# Tuning an antibody against a TonB C-terminal domain protein

The starting design is an antibody Fv, modelled against a TonB C-terminal domain-containing protein from Xanthomonadaceae.

Target: MKAMSGRTAGDTGKSGKIRERAALLVALSLCLSAQAQSPARDEAALVRAYSRALHDAVHTHWQPPDGADVTGVCALVVRQLPGGDVLDVQPHPTCEYDEAGQASVVDAVFQASPLPYRGYETVFSRELRLMFQTE

Starting design: VH: QVQLVQSGAEVKKTGSSVKVSCKASGYTFTDYFIHWVRQAPGQALEWMGHFNPKSGSAKYNDKFKGRVTLTVDRSMSTAYMELSSLRSEDTAMYYCKTGSFDFDYWGQGTMVTVSS VL: DIVMTQSPDSLAVSLGERATINCKSSQSSQSSQYDLNSVTWYQQKPGQPPKLLIYWNDILESGVPDRFSGSGSGTDFTLTISSLQAEDVAVYYCQNDESKVWTFGQGTKVEIK

In silico complex, binder last:
Amino acid sequence: MKAMSGRTAGDTGKSGKIRERAALLVALSLCLSAQAQSPARDEAALVRAYSRALHDAVHTHWQPPDGADVTGVCALVVRQLPGGDVLDVQPHPTCEYDEAGQASVVDAVFQASPLPYRGYETVFSRELRLMFQTE
Amino acid sequence: QVQLVQSGAEVKKTGSSVKVSCKASGYTFTDYFIHWVRQAPGQALEWMGHFNPKSGSAKYNDKFKGRVTLTVDRSMSTAYMELSSLRSEDTAMYYCKTGSFDFDYWGQGTMVTVSS
Amino acid sequence: DIVMTQSPDSLAVSLGERATINCKSSQSSQSSQYDLNSVTWYQQKPGQPPKLLIYWNDILESGVPDRFSGSGSGTDFTLTISSLQAEDVAVYYCQNDESKVWTFGQGTKVEIK
């Protein structure tokens, strides 16, 4: 799965804080067969749509606090129920954010619960690997 | 379009110091860590340390502690690695790279040759 | 201090055959609650910097052919090339990248038999 870099609406001149948005990479636990060219085309498009929907949902809620260090890349492992209810969010041990940065992105995922589900049932995964990075 | 361009090859005497530069372009320099990795001829890769260009903090491999200094010049989008008290064992190719996994960009390498 | 040990040191494989490279870490991931993997695989050809193939144990980098795959958990990890091609002749390195501290295996040279 690939990281996506994202940039949100620019600074509107409000005091002091630059809001940063994460590019979201979704690692889906899909069992694709070795021959999967024809059926994979429609599935690949749906995976991209699911990834975008997850990206948008979490980005809406992500506001790193002042003093948080969100340099680099932070991956989260998200466990969810069918329907999109978030059960657990754990930073991957390779997460480059500091403690405050990690807490902010974990909170954003919980705030986005339930995650997008309707229309994505065939590509749904109980475990997501969500990648966050600034541009 | 992301590019890391390193300074040229160096020939040094034992006991001296070397400073290798790594100029970054095509991305926001303060968004990603810079790592330094070296490789002696025919040998494995060896991590030297990293630098956070946003906060200014660095972390070093303990094997190099006290001999390696990592710095940046934000205005020039340039990272620097200085290795002091050079030994013949420090003869190696020195690489800078971005620290993000799927954001995998390497400098071209800087050969440093240390002789008596 | 995590030590990454690769095996074999070199490997000769016929074109179109499977190549398997093993990597063993001296200790499990610090995120033991989820058994999360932090192994990265690189390919290096002569005169070139390393090229990322796989990160987080099993995530294939963009543009890397799908004949490459990673697997494993705990302390034992594997890079597999399902059908060796001529362009796959290189040295392969595993890396632990947990907590932004990097340690590399000693490398495995892959040659055509």
């Amino acid at each position: 799965m690939k990281a996506m870099s994202g940039r949100t609406a620019g600074d509107t001149g409000k005091s002091g804080k630059i809001r940063e948005r994460a590019a979201l990479l979704v690692a889906l636990s899909l069992c694709l067969s070795a021959q999967a060219q024809s059926p994979a085309r429609d599935e690949a498009a749906l995976v991209r749509a699911y990834s975008r929907a997850l990206h948008d949902a979490v980005h809406t809620h992500w506001q790193p606090p002042d003093g948080a260090d969100v340099t680099g890349v932070c991956a989260l492992v998200v466990r969810q129920l069918p329907g999109g209810d978030v059960l657990d969010v754990q930073p991957h041990p390779t997460c480059e954010y500091d403690e405050a940065g990690q807490a902010s992105v974990v909170d954003a995922v919980f705030q986005a619960s339930p995650l997008p589900y309707r229309g994505y049932e065939t590509v749904f995964s109980r475990e997501l690997r969500l990648m966050f990075q600034t541009e | 379009q992301v590019q890391l361009v390193q300074s040229g090859a160096e020939v040094k005497k034992t006991g001296s110091s070397v400073k290798v530069s790594c100029k970054a372009s095509g991305y926001t320099f303060t968004d990603y860590f810079i790592h330094w990795v070296r490789q002696a001829p025919g040998q494995a890769l060896e991590w030297m340390g990293h630098f956070n260009p946003k906060s200014g903090s660095a972390k070093y491999n303990d094997k190099f502690k006290g001999r390696v200094t990592l710095t940046v010049d934000r205005s020039m989008s340039t990272a620097y690695m200085e290795l002091s008290s050079l030994r013949s064992e420090d003869t190696a190719m020195y690489y800078c790279k971005t620290g993000s996994f799927d954001f995998d960009y390497w400098g071209q390498g800087t050969m440093v040759t240390v002789s008596s | 201090d995590i030590v990454m040990t690769q095996s074999p040191d070199s490997l000769a494989v016929s074109l179109g055959e499977r190549a398997t490279i093993n990597c063993k870490s001296s200790q499990s991931s610090q995120s033991s609650q989820y058994d999360l993997n932090s192994v990265t695989w690189y390919q290096q050809k002569p005169g070139q910097p390393p090229k990322l193939l796989i990160y987080w144990n099993d995530i294939l980098e963009s543009g890397v052919p799908d004949r490459f795959s990673g697997s494993g958990s705990g302390t034992d990890f594997t890079l597999t090339i399902s059908s060796l091609q001529a362009e796959d002749v290189a040295v392969y390195y595993c890396q632990n990248d947990e907590s932004k501290v990097w340690t590399f295996g000693q490398g495995t040279k892959v040659e055509i038999k």

Residues marked heavy or light belong to the antibody, and the rest to the target. Numbering is sequential along each chain, not by an antibody scheme. All structures and binding changes here are computed predictions, and none has been measured.

The heavy chain sits mainly on target loops, reaching D69, T71 to V73, T94, E96, Q133 and T134. The light chain covers the strands carrying A75 to R79, D88, Q90, R129 and M131, along with the loop from H92 to E96. Each step alters the current lead, the best design so far.

## Step 1

Q: Going by the prediction, would you keep or drop heavy Y32W with light S99G?

A: Drop it; predicted binding suffers. In CDR-H1, heavy Y32 hydrogen-bonds to Q133 and the T134 backbone, while light S99 in CDR-L3 bonds backbone to backbone with P93. Tryptophan lacks the hydroxyl and glycine may loosen the loop, but the variant cannot be placed reliably, so the cause stays open.

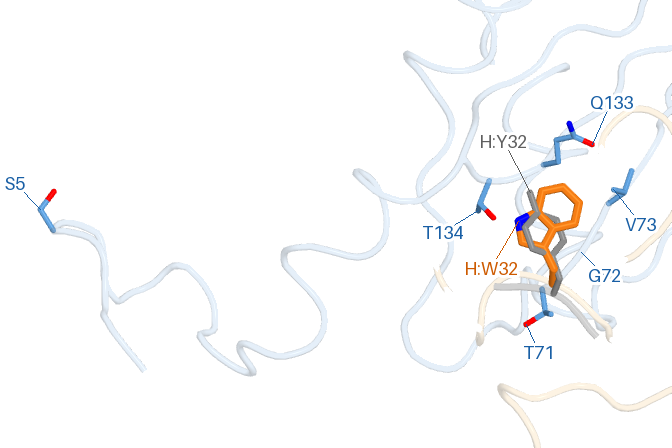
Heavy Y32W near V73, Q133 and T134, with the old side chain gray, the new one orange and target residues blue. Each close-up shows one of several predicted models, with close polar atoms joined by dashes; the text counts only contacts that most of the models share.

## Step 2

Q: Is light E98Q predicted to enhance binding?

A: Yes, and it becomes the current lead. In CDR-L3, light E98 rests against P93, whereas glutamine only grazes H92, P93 and T94. The antibody shifts: heavy F101 leaves T94 for M131, heavy Y32 presses on Q133, and light W56 reaches V77. Hydrogen bonds from light W56 to T94 and light S99 to P93 disappear. Removing a negative charge near a loop containing E96 may favor this arrangement.

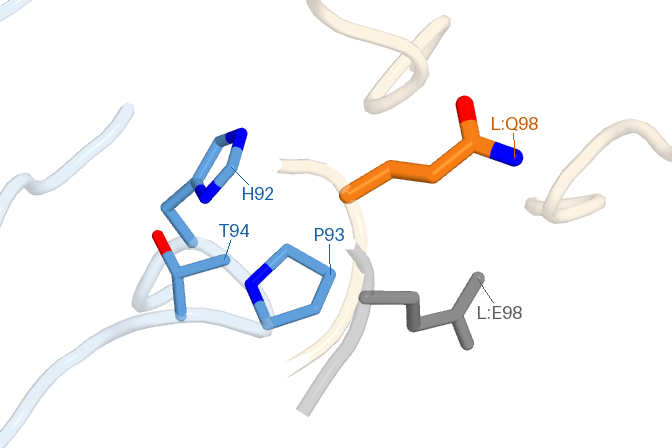
Light E98Q beside H92, P93 and T94.

## Step 3

Q: What consequence do heavy F33Y and light E61D have for predicted binding?

A: It becomes stronger, and both carry forward. In CDR-H1, heavy Y33 keeps the ring's contacts with T71 and E96 and adds a hydrogen bond to the E96 backbone. Light position 61, in CDR-L2, has no lasting contact before or after. The new hydroxyl is a plausible cause, though the pose moves and neither substitution is tested alone.

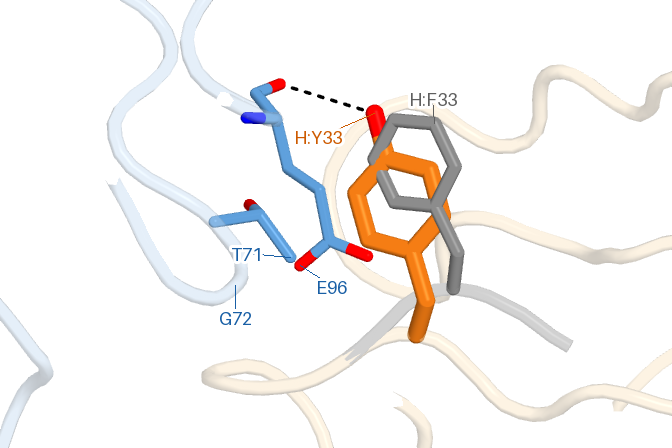
Heavy F33Y with T71, G72 and E96.

## Step 4

Q: Is predicted binding preserved, improved or reduced following heavy S100R and light D61L?

A: Greatly reduced, so both are dropped. In the current lead, heavy S100 in CDR-H3 hydrogen-bonds to E96, and light D61 has no stable contact. Arginine could in principle pair with E96, but may be too bulky here. No dependable pose emerges to test that idea.

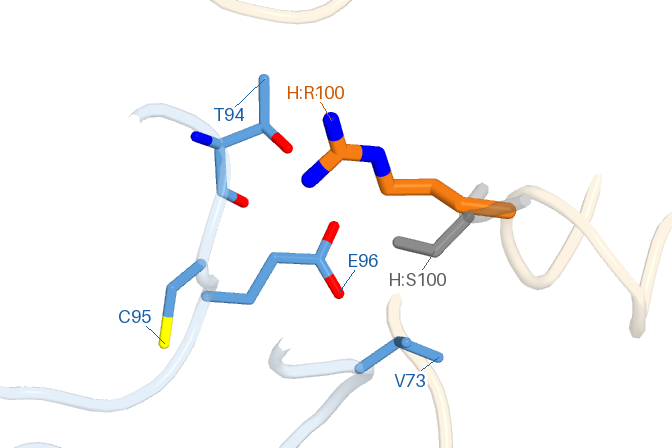
Heavy S100R overlaid on the earlier design's pose, near V73, T94 and E96.

## Step 5

Q: Which direction does predicted affinity move with heavy D31S, heavy S100P and light D97N?

A: Upward, and all three join the current lead. Heavy S31 in CDR-H1 keeps the backbone bond to G72 but lets go of T134. Heavy P100 trades the bond to E96 for nonpolar contact with V73. Light N97 in CDR-L3 brushes only T94, where aspartate also brushed H92. Elsewhere, light L36 settles against H92, heavy Y33 loses its bond to E96, and light Y34 no longer leans on D88. A stiffer CDR-H3 and two fewer negative charges could both help, but their effects cannot be separated.

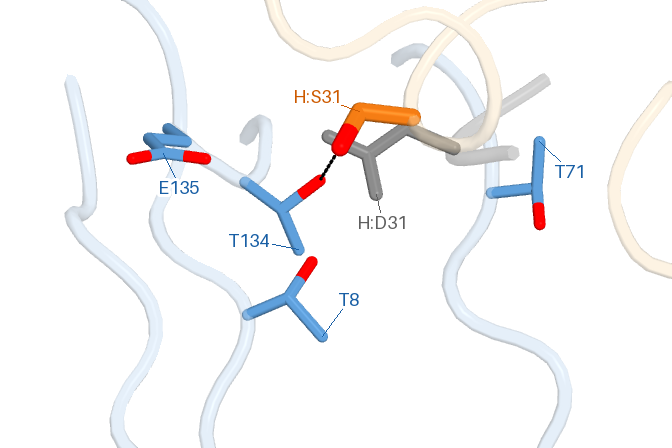
Heavy D31S near T71, T134 and E135.

## Step 6

Q: Going by the prediction, would you keep or drop light S99T?

A: Either way; predicted binding is about the same, and the current lead stands. The pose moves, but neither residue holds a contact from this CDR-L3 position, so the added methyl seems to have little to act on.

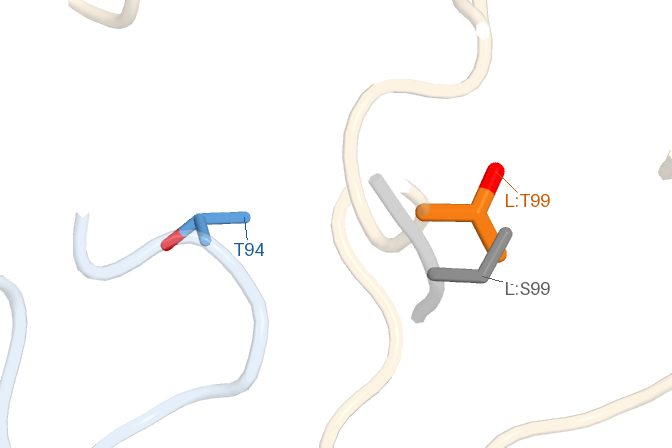
Light S99T near T94.

## Step 7

Q: Is heavy F101Y predicted to enhance binding?

A: No, it reduces predicted binding and is dropped. In CDR-H3, tyrosine keeps the phenylalanine's contacts with V73, A75 and M131, and adds a hydrogen bond to T94. However, the antibody shifts and light L36 stops pressing on Q90 and H92. Accommodating the hydroxyl may cost more than its bond returns.

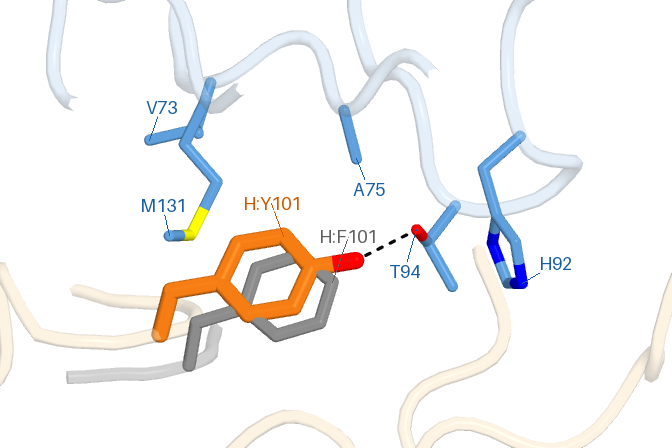
Heavy F101Y among V73, A75, T94 and M131.

## Step 8

Q: What consequence do heavy Y32H and heavy N52T have for predicted binding?

A: It becomes much weaker, and neither is kept. Heavy Y32 lies against V73 and Q133 and hydrogen-bonds to Q133 and the E135 backbone; the shorter histidine merely skims T71, G72 and Q133. In CDR-H2, heavy T52 retains contact with T71 but loses the asparagine's bond to D69. Light L36 also slips off Q90. Both new side chains seem to fall short of their polar partners, and either could be responsible.

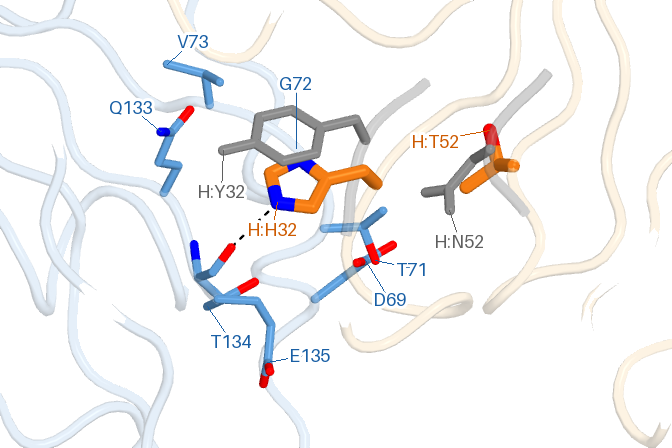
Heavy Y32H and heavy N52T with D69, T71, V73, Q133 and E135.

## Step 9

Q: Is predicted binding preserved, improved or reduced following light L36P, light D58T and light K100I?

A: Sharply reduced, so the current lead stays. Light L36 in CDR-L1 covers Q90, H92 and P93 and makes a backbone bond to H92; proline, which has no backbone NH, keeps none of this. Light T58 in CDR-L2 loses the aspartate's salt bridge to R129. In CDR-L3, light I100 touches T94 in place of the lysine's bond to the C95 backbone.

In the shifted pose, light D35 picks up R129 and H92, and heavy Y33 bonds to E96 again, but light Y34 loses R79 and its bond to D88, and heavy F101 loses A75. The damage cannot be assigned to one substitution.

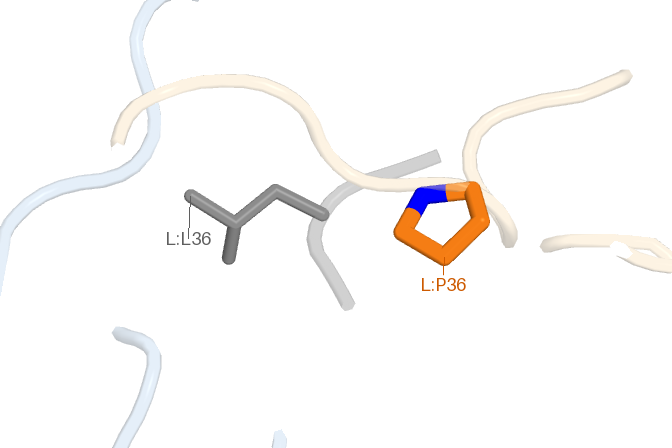
Light L36P, with the old binder overlaid on the new pose and no target residue near enough to draw.

## Step 10

Q: Which direction does predicted affinity move with light W102Y?

A: Steeply downward, so it is dropped. Light W102 in CDR-L3 has no lasting target contact, while tyrosine touches T94. The pose shifts, bringing heavy F101 and light S38 onto H92 and light L36 onto V77, but breaking the backbone bond between light Q33 and R79. These contacts hardly explain so large a loss; tryptophan may support the binding loops from within.

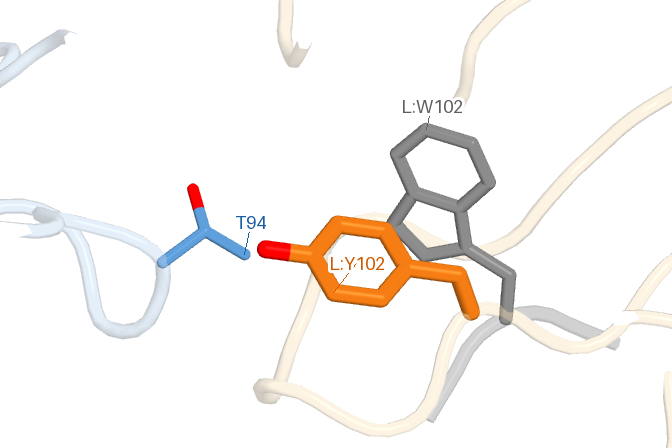
Light W102Y beside T94.

## Step 11

Q: Going by the prediction, would you keep or drop heavy Y32R with heavy Y33F and light Q98Y?

A: Either way; predicted binding holds about level, and the current lead remains. Heavy R32 gives up V73 but still contacts and bonds to Q133, and its backbone partner changes from E135 to T134. Heavy F33 still covers T71 and E96, and light Y98 stays at the fringe. Light Y34 gains contact with D88, while light L36 exchanges its side-on contact with H92 for V77. Arginine's reach may let it stand in for tyrosine, although opposing effects could be cancelling.

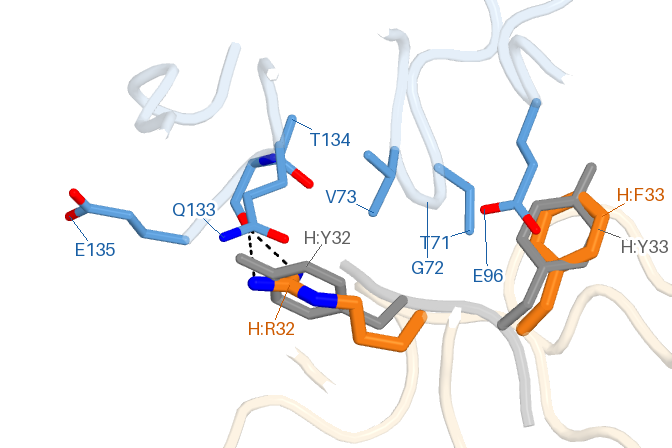
Heavy Y32R and heavy Y33F with T71, E96, Q133 and T134.

## Step 12

Q: Are heavy F101Y and light W102Y together predicted to enhance binding?

A: No, they greatly reduce predicted binding and are dropped. The first alters the ring on V73, A75 and M131, and the second a residue with no stable target contact. The variant has no trustworthy pose, but the loss agrees with each substitution's result alone.

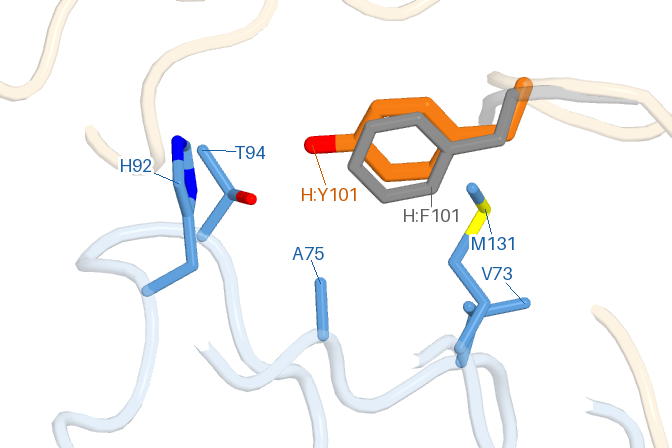
Heavy F101Y overlaid on the earlier design's pose, near V73, A75 and M131.

## Step 13

Q: What consequence does light Y34H have for predicted binding?

A: Essentially none, so the current lead is unchanged. In CDR-L1, histidine keeps the tyrosine's contacts with R79 and Q90 and its hydrogen bond to D88, and also lies against V77 and D88. As the pose adjusts, heavy Y33 bonds to the E96 backbone and light L36 reaches V77, but heavy Y32 loses its bond to Q133. Either polar ring appears to suit this spot.

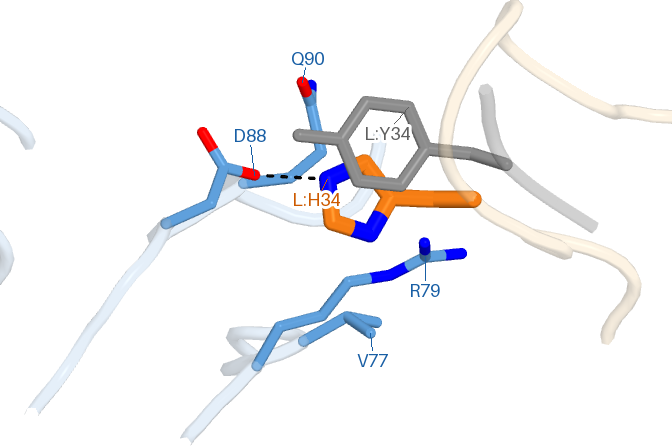
Light Y34H with V77, R79, D88 and Q90.

## Step 14

Q: Is predicted binding preserved, improved or reduced following heavy F101Y and light S99T?

A: Reduced, and both are dropped. Heavy Y101 again keeps its nonpolar contacts and bonds to T94, while light L36 again leaves Q90. Light T99 only brushes P93 and T94. Given steps 6 and 7, the tyrosine is the likely cause.

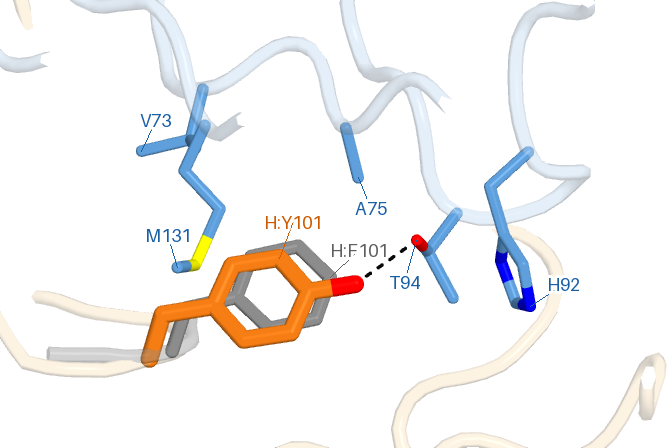
Heavy F101Y near V73, A75, T94 and M131, with the old binder overlaid on the new pose.

## Step 15

Q: Which direction does predicted affinity move with heavy F101I?

A: Far downward, so it is dropped. Isoleucine abandons V73, A75 and M131 for T94. Some starting contacts return: heavy D102 with M131, light W56 with T94, and light S99 with P93. Meanwhile, hydrogen bonds break between heavy Y32 and Q133, light Q33 and R79, and light L36 and H92. A short, branched side chain probably cannot span the patch as the flat ring does.

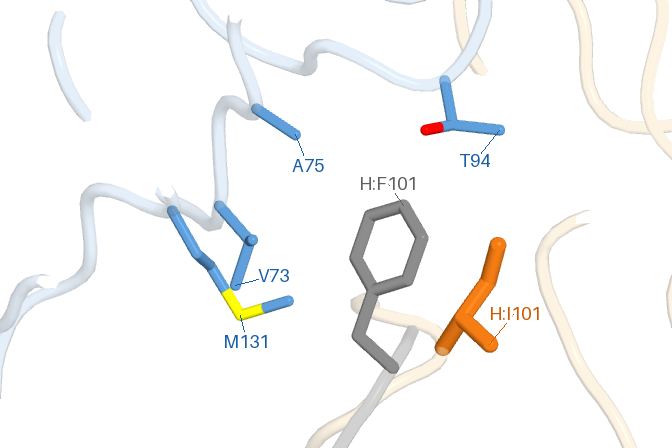
Heavy F101I with V73, A75, T94 and M131.

## Step 16

Q: Going by the prediction, would you keep or drop heavy T28H?

A: Either way; predicted binding scarcely moves, and the current lead stays. In CDR-H1, histidine rests on E135, which threonine only grazes, and heavy S31 gains a bond to the E135 backbone. That residue ends the target chain and may be too mobile to reward extra contact.

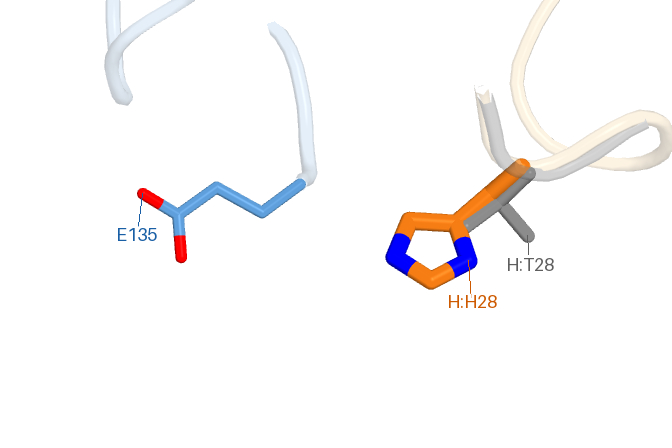
Heavy T28H near E135, with the old binder overlaid on the new pose.

## Step 17

Q: Are heavy A58T and light S99T predicted to enhance binding?

A: No, predicted binding is about the same, and neither is adopted. The pose shifts, but neither heavy position 58 in CDR-H2 nor light position 99 holds a target contact before or after, which probably explains the indifference.

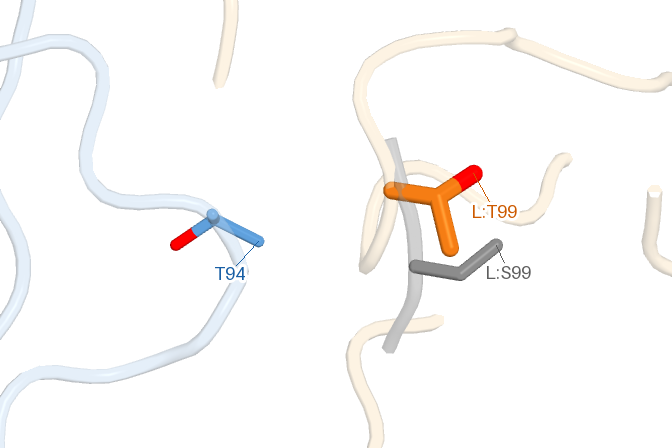
Light S99T near T94.

## What the predictions favor

The best design comes from step 5 and carries heavy D31S, F33Y and S100P with light E61D, D97N and E98Q. It is predicted to bind far better than the start, with a confidently modelled interface.

Final design: VH: QVQLVQSGAEVKKTGSSVKVSCKASGYTFTSYYIHWVRQAPGQALEWMGHFNPKSGSAKYNDKFKGRVTLTVDRSMSTAYMELSSLRSEDTAMYYCKTGPFDFDYWGQGTMVTVSS VL: DIVMTQSPDSLAVSLGERATINCKSSQSSQSSQYDLNSVTWYQQKPGQPPKLLIYWNDILDSGVPDRFSGSGSGTDFTLTISSLQAEDVAVYYCQNNQSKVWTFGQGTKVEIK

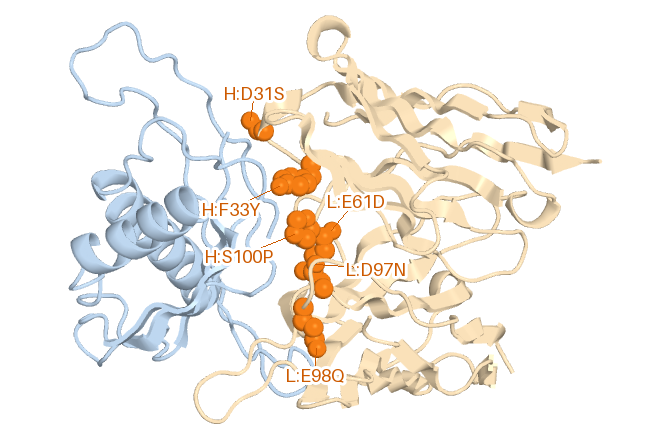
The final complex, with the target pale blue, the binder pale orange and side chains that differ from the start as orange spheres.

The clearest preference is for phenylalanine at heavy 101, lying across V73, A75 and M131; both tyrosine and isoleucine do worse. Heavy P100 adds contact with V73, and light W56 shares A75 and M131 while reaching H92 and R129.

Around this nonpolar center, the predictions favor a long hydrogen-bonding side chain at heavy 32 for Q133, an aromatic ring at heavy 33 for T71 and E96, and tyrosine or histidine at light 34 for D88. Heavy N52 with D69, light L36 with Q90 to P93, light D58 with R129 and light K100 with C95 also look worth keeping, though they are only changed in groups. A neutral residue is favored over glutamate at light 98.

The predictions argue against replacing light W102 with tyrosine, despite its lack of target contact, and offer little for edits at the rim. Above all, they disfavor gaining one contact at the price of shifting the antibody off its other footholds.